# A minibinder against copper resistance protein B

A phenylalanine on a loop, right beside a tryptophan, offered a conspicuous aromatic foothold on copper resistance protein B from Methylococcaceae. The neighbouring strands mixed hydrophobic patches with acidic and basic side chains. All structures and outcomes here were computed, and no affinity was measured.

Target sequence, possibly one domain of the protein: MIPSLEHYRVRRSVPVCAAAILMMFGSGRATAQMDDAIYNYLRFERLEYEGNGDVHLFKWDVEGWTGNDDNKLWVKSEGDYVFEQDIFGRADLQLLYSRNIATFWDAQIGVRRAFEPERTFDGVIGIQGLAPYFFETEAALFINENGNVLGRFKLAYELLLTQRLIAQPRVEVNVSADDIENRGVKAGITEFEAGLRLRYEIVREFAPYIGFDYVEEQSLREHKHSVRAVAGIRAWF

Starting binder, a helical design of 68 residues: MTVKEEIEEFIKLSFDEQFEVAEEAVFNDGDDDDSNIFYALYRQFRYADKKGEHKKIKQAVKTIEDLL

Predicted complex (target, then binder):
Amino acid sequence: MIPSLEHYRVRRSVPVCAAAILMMFGSGRATAQMDDAIYNYLRFERLEYEGNGDVHLFKWDVEGWTGNDDNKLWVKSEGDYVFEQDIFGRADLQLLYSRNIATFWDAQIGVRRAFEPERTFDGVIGIQGLAPYFFETEAALFINENGNVLGRFKLAYELLLTQRLIAQPRVEVNVSADDIENRGVKAGITEFEAGLRLRYEIVREFAPYIGFDYVEEQSLREHKHSVRAVAGIRAWF
Amino acid sequence: MTVKEEIEEFIKLSFDEQFEVAEEAVFNDGDDDDSNIFYALYRQFRYADKKGEHKKIKQAVKTIEDLL
Repeated sequence: MIPSLEHYRVRRSVPVCAAAILMMFGSGRATAQMDDAIYNYLRFERLEYEGNGDVHLFKWDVEGWTGNDDNKLWVKSEGDYVFEQDIFGRADLQLLYSRNIATFWDAQIGVRRAFEPERTFDGVIGIQGLAPYFFETEAALFINENGNVLGRFKLAYELLLTQRLIAQPRVEVNVSADDIENRGVKAGITEFEAGLRLRYEIVREFAPYIGFDYVEEQSLREHKHSVRAVAGIRAWF
Repeated sequence: MTVKEEIEEFIKLSFDEQFEVAEEAVFNDGDDDDSNIFYALYRQFRYADKKGEHKKIKQAVKTIEDLL
């Protein structure tokens, strides 16, 4: 018997940016029969503080879905808040129709609304799944309002050190097909992130972690890099 | 009991029981060919569980059954 999740509470107030994701906790039992019941799912992949001697930030990477086994509406939000400047460096929200196209692969199509650093509206197409040798993979294309094409590729792996202790290397690459001069974007690789997180799974659905993150950014005006220590949690419901 | 007989009994278990069997095989059993099969299942179960996807777990088990 699966335990009920209706009384789970986050230890802190839910951030305002999660309002759309919270609507996914509403009752999903439509007129469907039991085998066609609507399911809901929410995962906090990254709720983490990062820092070094110069900068401290909070990052989030939250996703969820509602639907049934064949058809899902996914919601994703990512971003960061830079404490020294009191600004959001990034903040976005994606709404995606997701369809299972193979046992461990989904095809996705939808829209992205970016709020920071610049308000944009993008079309999205993508895939996510489990690649051979158990690499967790996500790839997406974004087509912005001006017809520019950007891409994002994520790859992660779980090194199962013990039953509860997991090392997770992670790589993310962002690219642009074109220079976007009014936004300072250079064609080619615009951002590279590589990190290693050591996660202790108190239970599978709730795990604190620590680690390190390396970020390299390339724009039309500058090339910069940063190494930060990371502490955070991963949880899902 | 042979490898095939073990797999046939495994298919009859519930998904929660299958997850427990695979986890036990990965962390508590010795290094043998059965461990490699259960390691693959365990990795797939972990991925499906963290995505909240019951159907993918069932499809993976059925795919292994069809190969036998």

In the starting model, the binder's third helix lay across the target's strands. Its second helix reached target Gln163 and Arg204, while its fourth helix and the preceding loop approached target Phe104. Each round made swaps in the running best, initially this starting binder.

## The Phe104 loop and its surroundings

Round 1 tried p.Phe27Tyr/p.Arg43Asn/p.Lys56Gln, and the variant's predicted affinity was far lower than that of the running best. Binder Arg43 had hydrogen-bonded to target Tyr157 and the Glu158 backbone, Lys56 had paired with target Asp106, and Phe27 had rested against target Thr162 and Gln163. The variant could not be placed reliably, so its contacts were unknown. Shortening the arginine and removing both charges may have cost it its anchors.

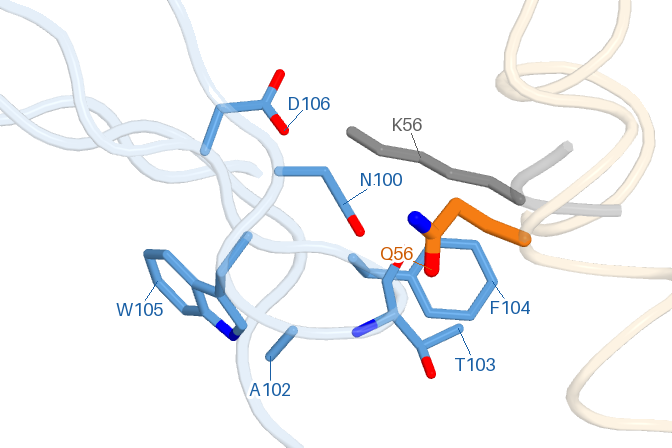
The p.Lys56Gln swap near target Thr103, Phe104 and Asp106, with the variant laid onto the earlier pose, the old side chain gray, the new one orange and target residues blue. Each close-up shows one of several predicted models, with close polar atoms joined by dashes; some don't hold up in repeat predictions, and the text doesn't count them.

Introducing p.Glu23Pro/p.Glu53Arg in round 2 decreased the predicted affinity. Binder position 53 traded a salt bridge with target Lys72 for one with Asp106, but now held a positive charge near that lysine. Binder Pro23 still touched target Gln163, although proline lacks the backbone NH that a helix needs. Either swap could have been responsible.

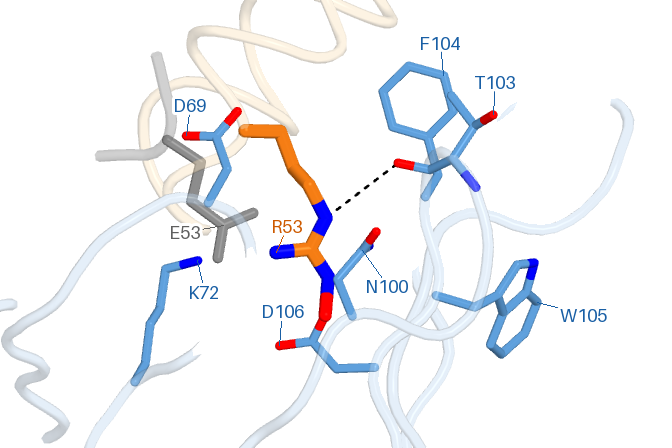
The p.Glu53Arg swap near target Lys72, Asn100 and Asp106.

Round 3, p.Glu53His/p.Lys56His, was flagged as a rise in predicted affinity and became the running best. Binder His53 left target Lys72 and settled against Phe104 and Trp105, removing an acid from the vicinity of Asp106. Binder His56 gave up the bridge to target Asp106, stayed against Thr103 and Phe104, and hydrogen-bonded to the Phe104 backbone. Flat, polar rings plausibly suited this aromatic loop, though the swaps were not tested separately.

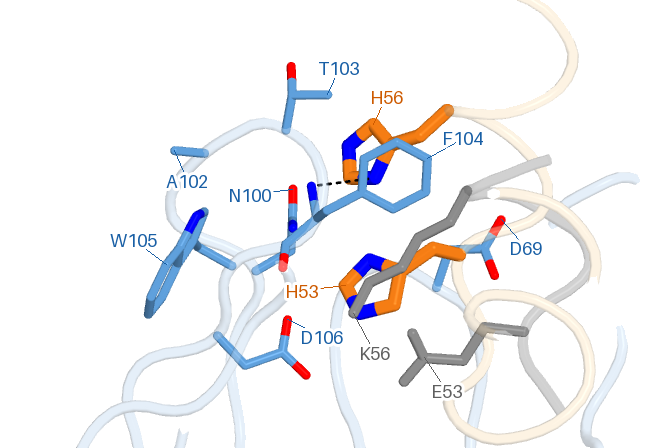
The p.Glu53His/p.Lys56His swaps beside target Thr103, Phe104, Trp105 and Asp106.

## The charged face of the strands

Frankly, p.Phe27Tyr/p.Lys51Met in round 4 looked like a wash in the prediction, and it was not kept. Binder Met51 lost the lysine's salt bridges to target Glu63 and Glu138, but kept Trp74 and reached Gln128. Binder Tyr27 retained target Thr162 and Gln163 while losing Leu160. Those bridges seemed dispensable, and the tyrosine now looked an unlikely culprit for round 1.

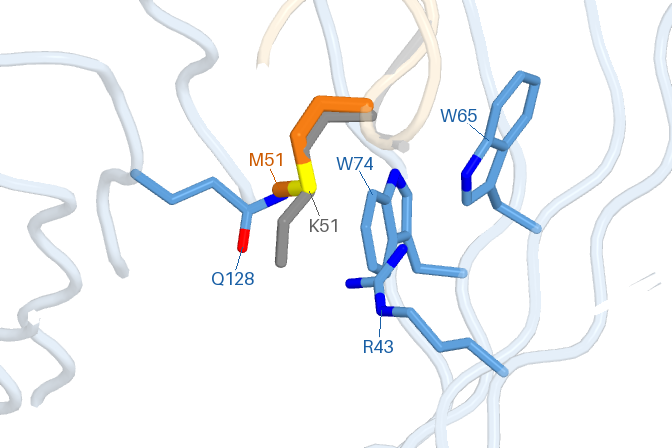
The p.Lys51Met swap near target Trp74 and Gln128, with the old binder laid onto the new pose.

With p.Arg46Phe/p.Tyr47Asn/p.Lys51Phe in round 5, affinity was expected to fall sharply. The binder adopted a different pose. Its Arg46 had bridged target Glu158 and Glu201, whereas the phenylalanine lay against Arg234 and Trp236. Binder Tyr47 had covered target Gly129, Leu130 and Glu136, but the asparagine only grazed the surface. Binder Phe51 moved toward that patch, its salt bridges gone. Losing charge pairing and ring packing together was probably too much.

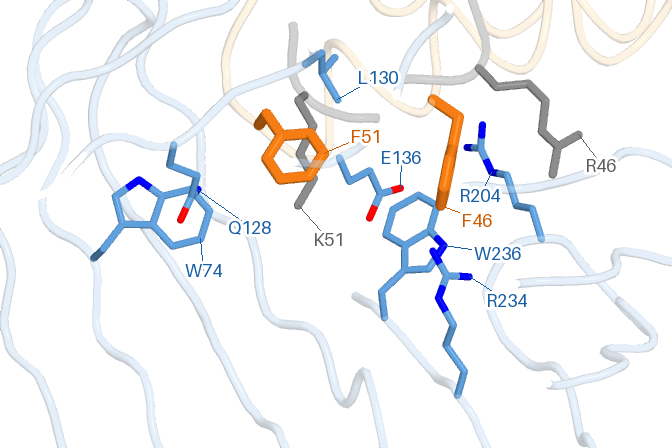
The p.Arg46Phe and p.Lys51Phe swaps near target Gln128, Leu130, Glu136, Arg234 and Trp236.

Compared with the running best, the binder carrying p.Arg46Lys/p.Lys51Leu in round 6 showed a large loss of predicted affinity. Binder Lys46 still paired with target Glu158 but lost Glu201 and Leu160. Binder Leu51 left its acidic partners for target Gln128 and Gly129. Since methionine had been tolerated at 51, suspicion fell on the loss of arginine's broad guanidinium group, although branched leucine might also have fitted poorly.

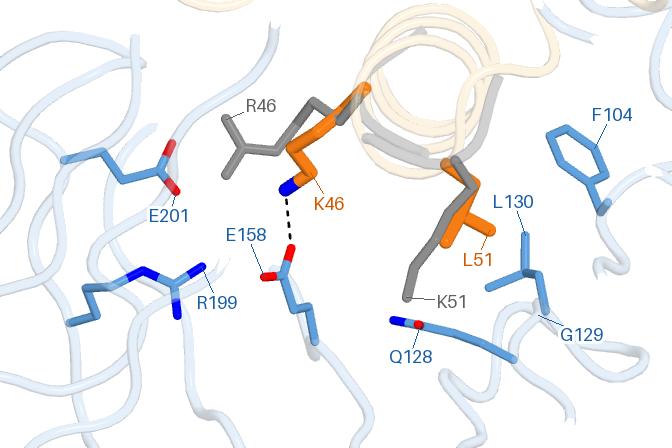
The p.Arg46Lys/p.Lys51Leu swaps near target Gln128, Gly129, Glu158 and Glu201, with the old binder laid onto the new pose.

## The flanks of the site

Round 7 tried p.Phe27His/p.Asp49Ile/p.His53Tyr, and the modelled affinity came out lower. Binder His27 left target Leu160, Thr162 and Gln163 for Arg164. Binder Ile49 lay against target Tyr41 and Trp236, which the aspartate had only brushed. Binder Tyr53 kept target Phe104 and hydrogen-bonded to its backbone and to Asp106, but lost Trp105. The new contacts apparently did not repay those surrendered.

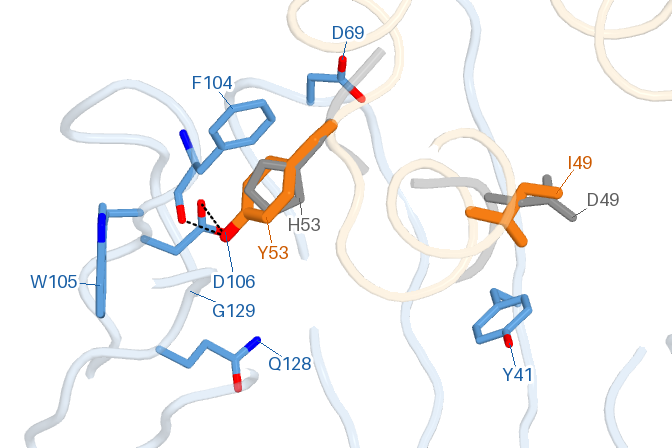
The p.Asp49Ile and p.His53Tyr swaps near target Tyr41, Phe104, Trp105 and Asp106, with the old binder laid onto the new pose.

Introducing p.Phe19Tyr/p.Glu20Asp/p.Ala60Val in round 8 increased the predicted affinity, making this the running best. Binder Glu20 had had no consistent partner, but the shorter aspartate formed a salt bridge with target Arg204. Binder Tyr19 lay against the same arginine, as phenylalanine had, and Val60 made no lasting contact in this model. The bridge was the likeliest explanation, though binder His56 also moved from target Phe104 to Asn100.

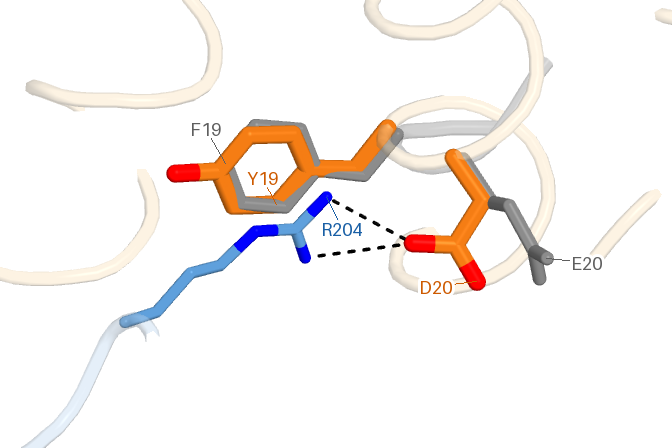
The p.Phe19Tyr/p.Glu20Asp swaps beside target Arg204, with the old binder laid onto the new pose.

Round 9, p.Asp34Val/p.Gln59Glu, registered as flat in predicted affinity and was set aside. Binder Asp34 had skimmed target Arg9, and the valine instead met Ile2, at the target's N-terminus. Binder position 59 stayed clear of the target. A hydrophobic touch so far outside the main site seemed to add nothing.

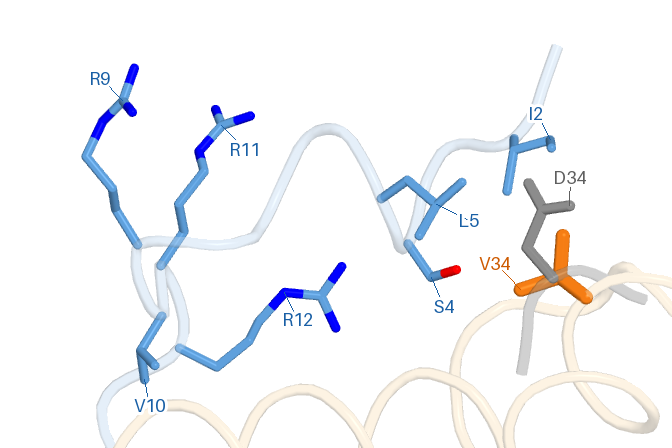
The p.Asp34Val swap near target Ile2 and Arg9.

## The Glu158 and Leu130 patches

In round 10, p.Phe38Asn/p.Arg46Lys/p.Gln59Arg frankly looked like a step backward in the prediction. Binder positions 38 and 59 had no regular target partners before or after. This time binder Lys46 bridged both target Glu158 and Glu201, yet it again lost Leu160. That suggested arginine supplied useful shape as well as charge, although removing Phe38 could have disturbed the binder's own packing.

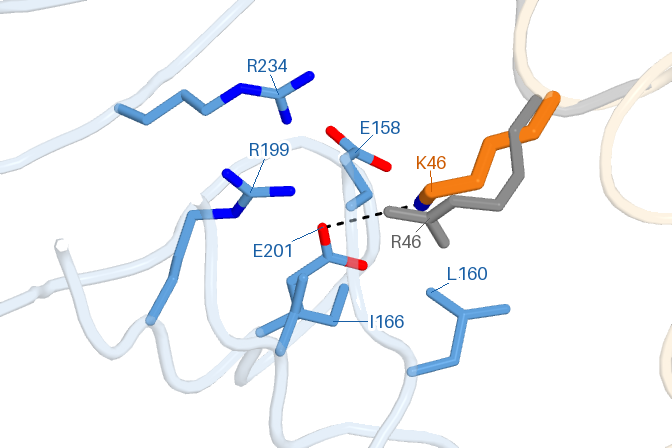
The p.Arg46Lys swap among target Glu158, Leu160, Arg199 and Glu201.

With p.Phe10Leu/p.Tyr47Phe/p.Ile57Ala in round 11, affinity was expected to increase, and the variant became the running best. Binder Phe47 lost the tyrosine's hydrogen bond to the target Gly129 backbone but still covered Phe104, Gly129, Leu130 and Glu136. Taken with the asparagine of round 5, this suggested that the ring mattered more than the hydroxyl.

Binder Ala57 sat against target Phe104, which isoleucine had scarcely reached, perhaps because the smaller side chain allowed a closer approach. Binder His56 returned to that ring, Lys50 gained a bridge to target Glu158, and Leu10 stayed outside the interface. No single swap could be credited.

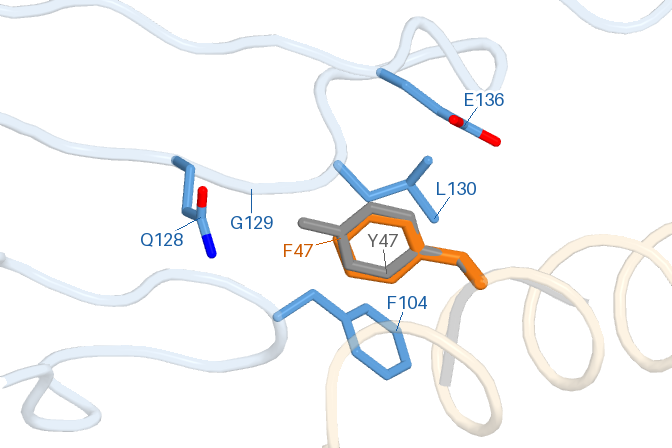
The p.Tyr47Phe swap against target Phe104, Gly129, Leu130 and Glu136.

## The Leu160 and Arg204 edge

Relative to the running best, the binder carrying p.Tyr19Leu/p.Tyr42Lys in round 12 showed a loss of predicted affinity. Binder Leu19 still touched target Arg204, and Lys42 kept Leu160 while adding a hydrogen bond to Gln163. However, binder Glu23 lost target Gln163, and Arg46 lost Leu160. Aromatic rings may have supported this edge better, since they offer flat faces to both arginine and leucine.

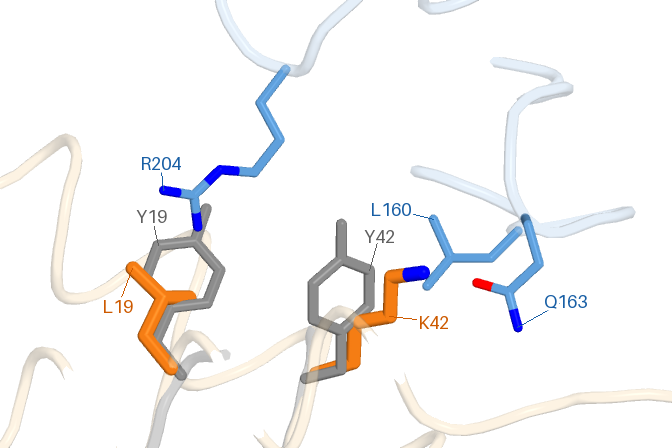
The p.Tyr19Leu/p.Tyr42Lys swaps near target Leu160, Gln163 and Arg204, with the old binder laid onto the new pose.

## The periphery and the Glu136 region

Round 13 tried p.Ile37Val/p.Thr63Glu, and the computed affinity was about the same. Neither binder position engaged the target before or after, so trimming a methyl group and adding a charge had little to act on. The running best stood.

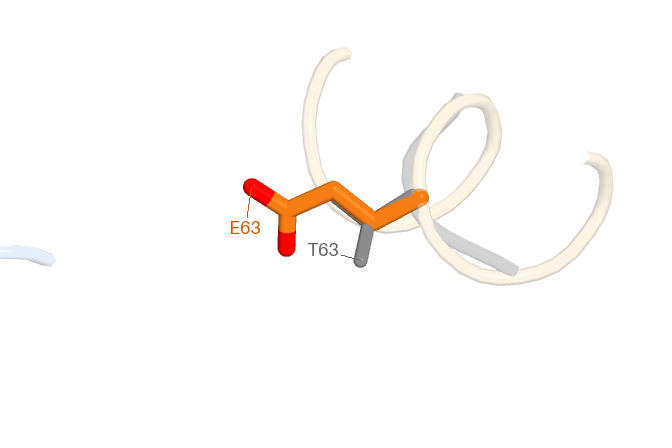
The p.Thr63Glu swap, with no target residue close enough to be drawn.

Introducing p.Glu6Met/p.Asp29Thr/p.Thr63Glu in round 14 left the predicted affinity essentially unchanged, and the swaps were dropped. All lay outside the interface. The pose moved and binder Lys50 lost its bridge to target Glu158, suggesting that this particular pairing was optional.

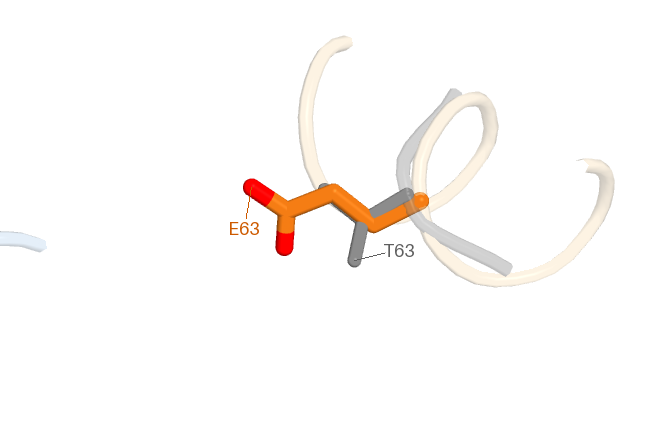
The p.Thr63Glu swap in this variant, again with no target residue in drawing range.

Round 15, p.Ile37Val/p.Asp49Gln/p.Leu67Ala, also registered as level in predicted affinity and was not carried forward. Binder Asp49 had lightly touched target Tyr41 and Trp65, whereas the glutamine rested on Trp236 with no evident benefit. The other swaps made no target contact.

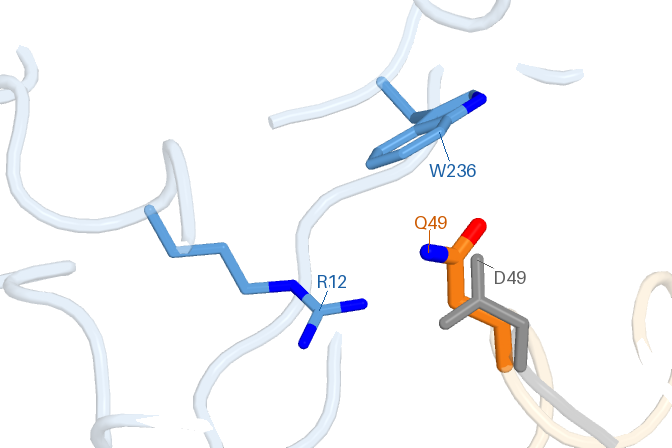
The p.Asp49Gln swap near target Arg12 and Trp236.

In round 16, p.Ala40Gly/p.Asp49Gln/p.Lys50Asp looked like a long step backward in the prediction. Binder Lys50 had paired with target Glu136 and Glu158, despite the nearby target Arg43 and Arg234. The aspartate bridged those arginines instead, but brought a negative charge into a region that also held the glutamates. Binder Gly40 skimmed target Phe134, as alanine had, and Gln49 only brushed target Trp65. Since Gln49 had been tolerated, the charge reversal or a helix loosened by glycine was the likelier cause.

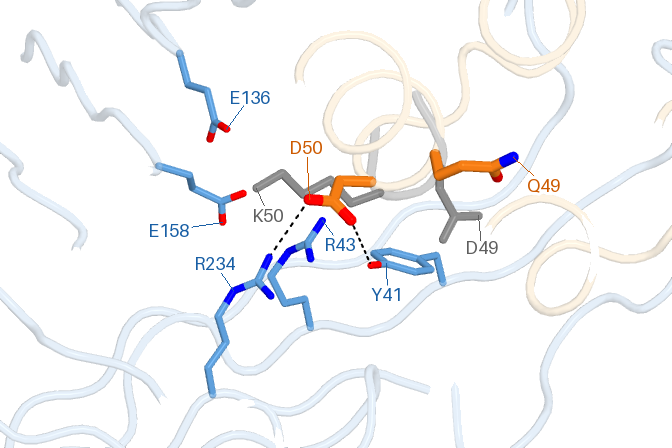
The p.Asp49Gln and p.Lys50Asp swaps near target Arg43, Glu136, Glu158 and Arg234.

## The interface as a whole

The best design overall came from round 11 and combined the swaps of rounds 3, 8 and 11. Its interface was modelled with confidence, and it was predicted to bind far better than the starting binder.

Final sequence: MTVKEEIEELIKLSFDEQYDVAEEAVFNDGDDDDSNIFYALYRQFRFADKKGHHKHAKQVVKTIEDLL

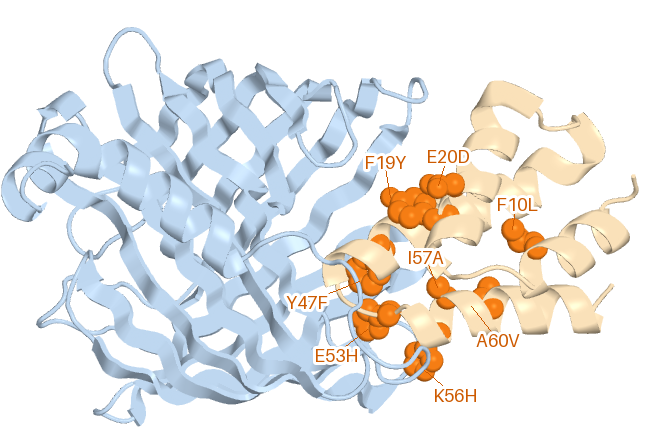
The whole final complex, with the target pale blue, the binder pale orange and side chains that differ from the start as orange spheres.

The predictions favored enclosing target Phe104 with a phenylalanine at binder 47, histidines at 53 and 56, and a small residue at 57. On the strands, they favored arginine at binder 46 for target Glu158, Glu201 and Leu160, arginine at 43 for target Tyr157 and the Glu158 backbone, and lysine at 50 near target Glu136. At the edge, they favored aromatics at binder 27 and 42 for the target's Leu160 to Gln163 stretch, with an aromatic at 19 and acids at 20 and 23 around target Arg204. Binder 51 tolerated methionine as well as lysine, and the peripheral swaps mostly made little difference.

With the caveat that every swap travelled with others, the predictions argued against replacing binder Arg46, even with lysine, shortening position 43, removing the ring at 47 or reversing the charge at 50. They also discouraged proline or glycine within the contacting helices.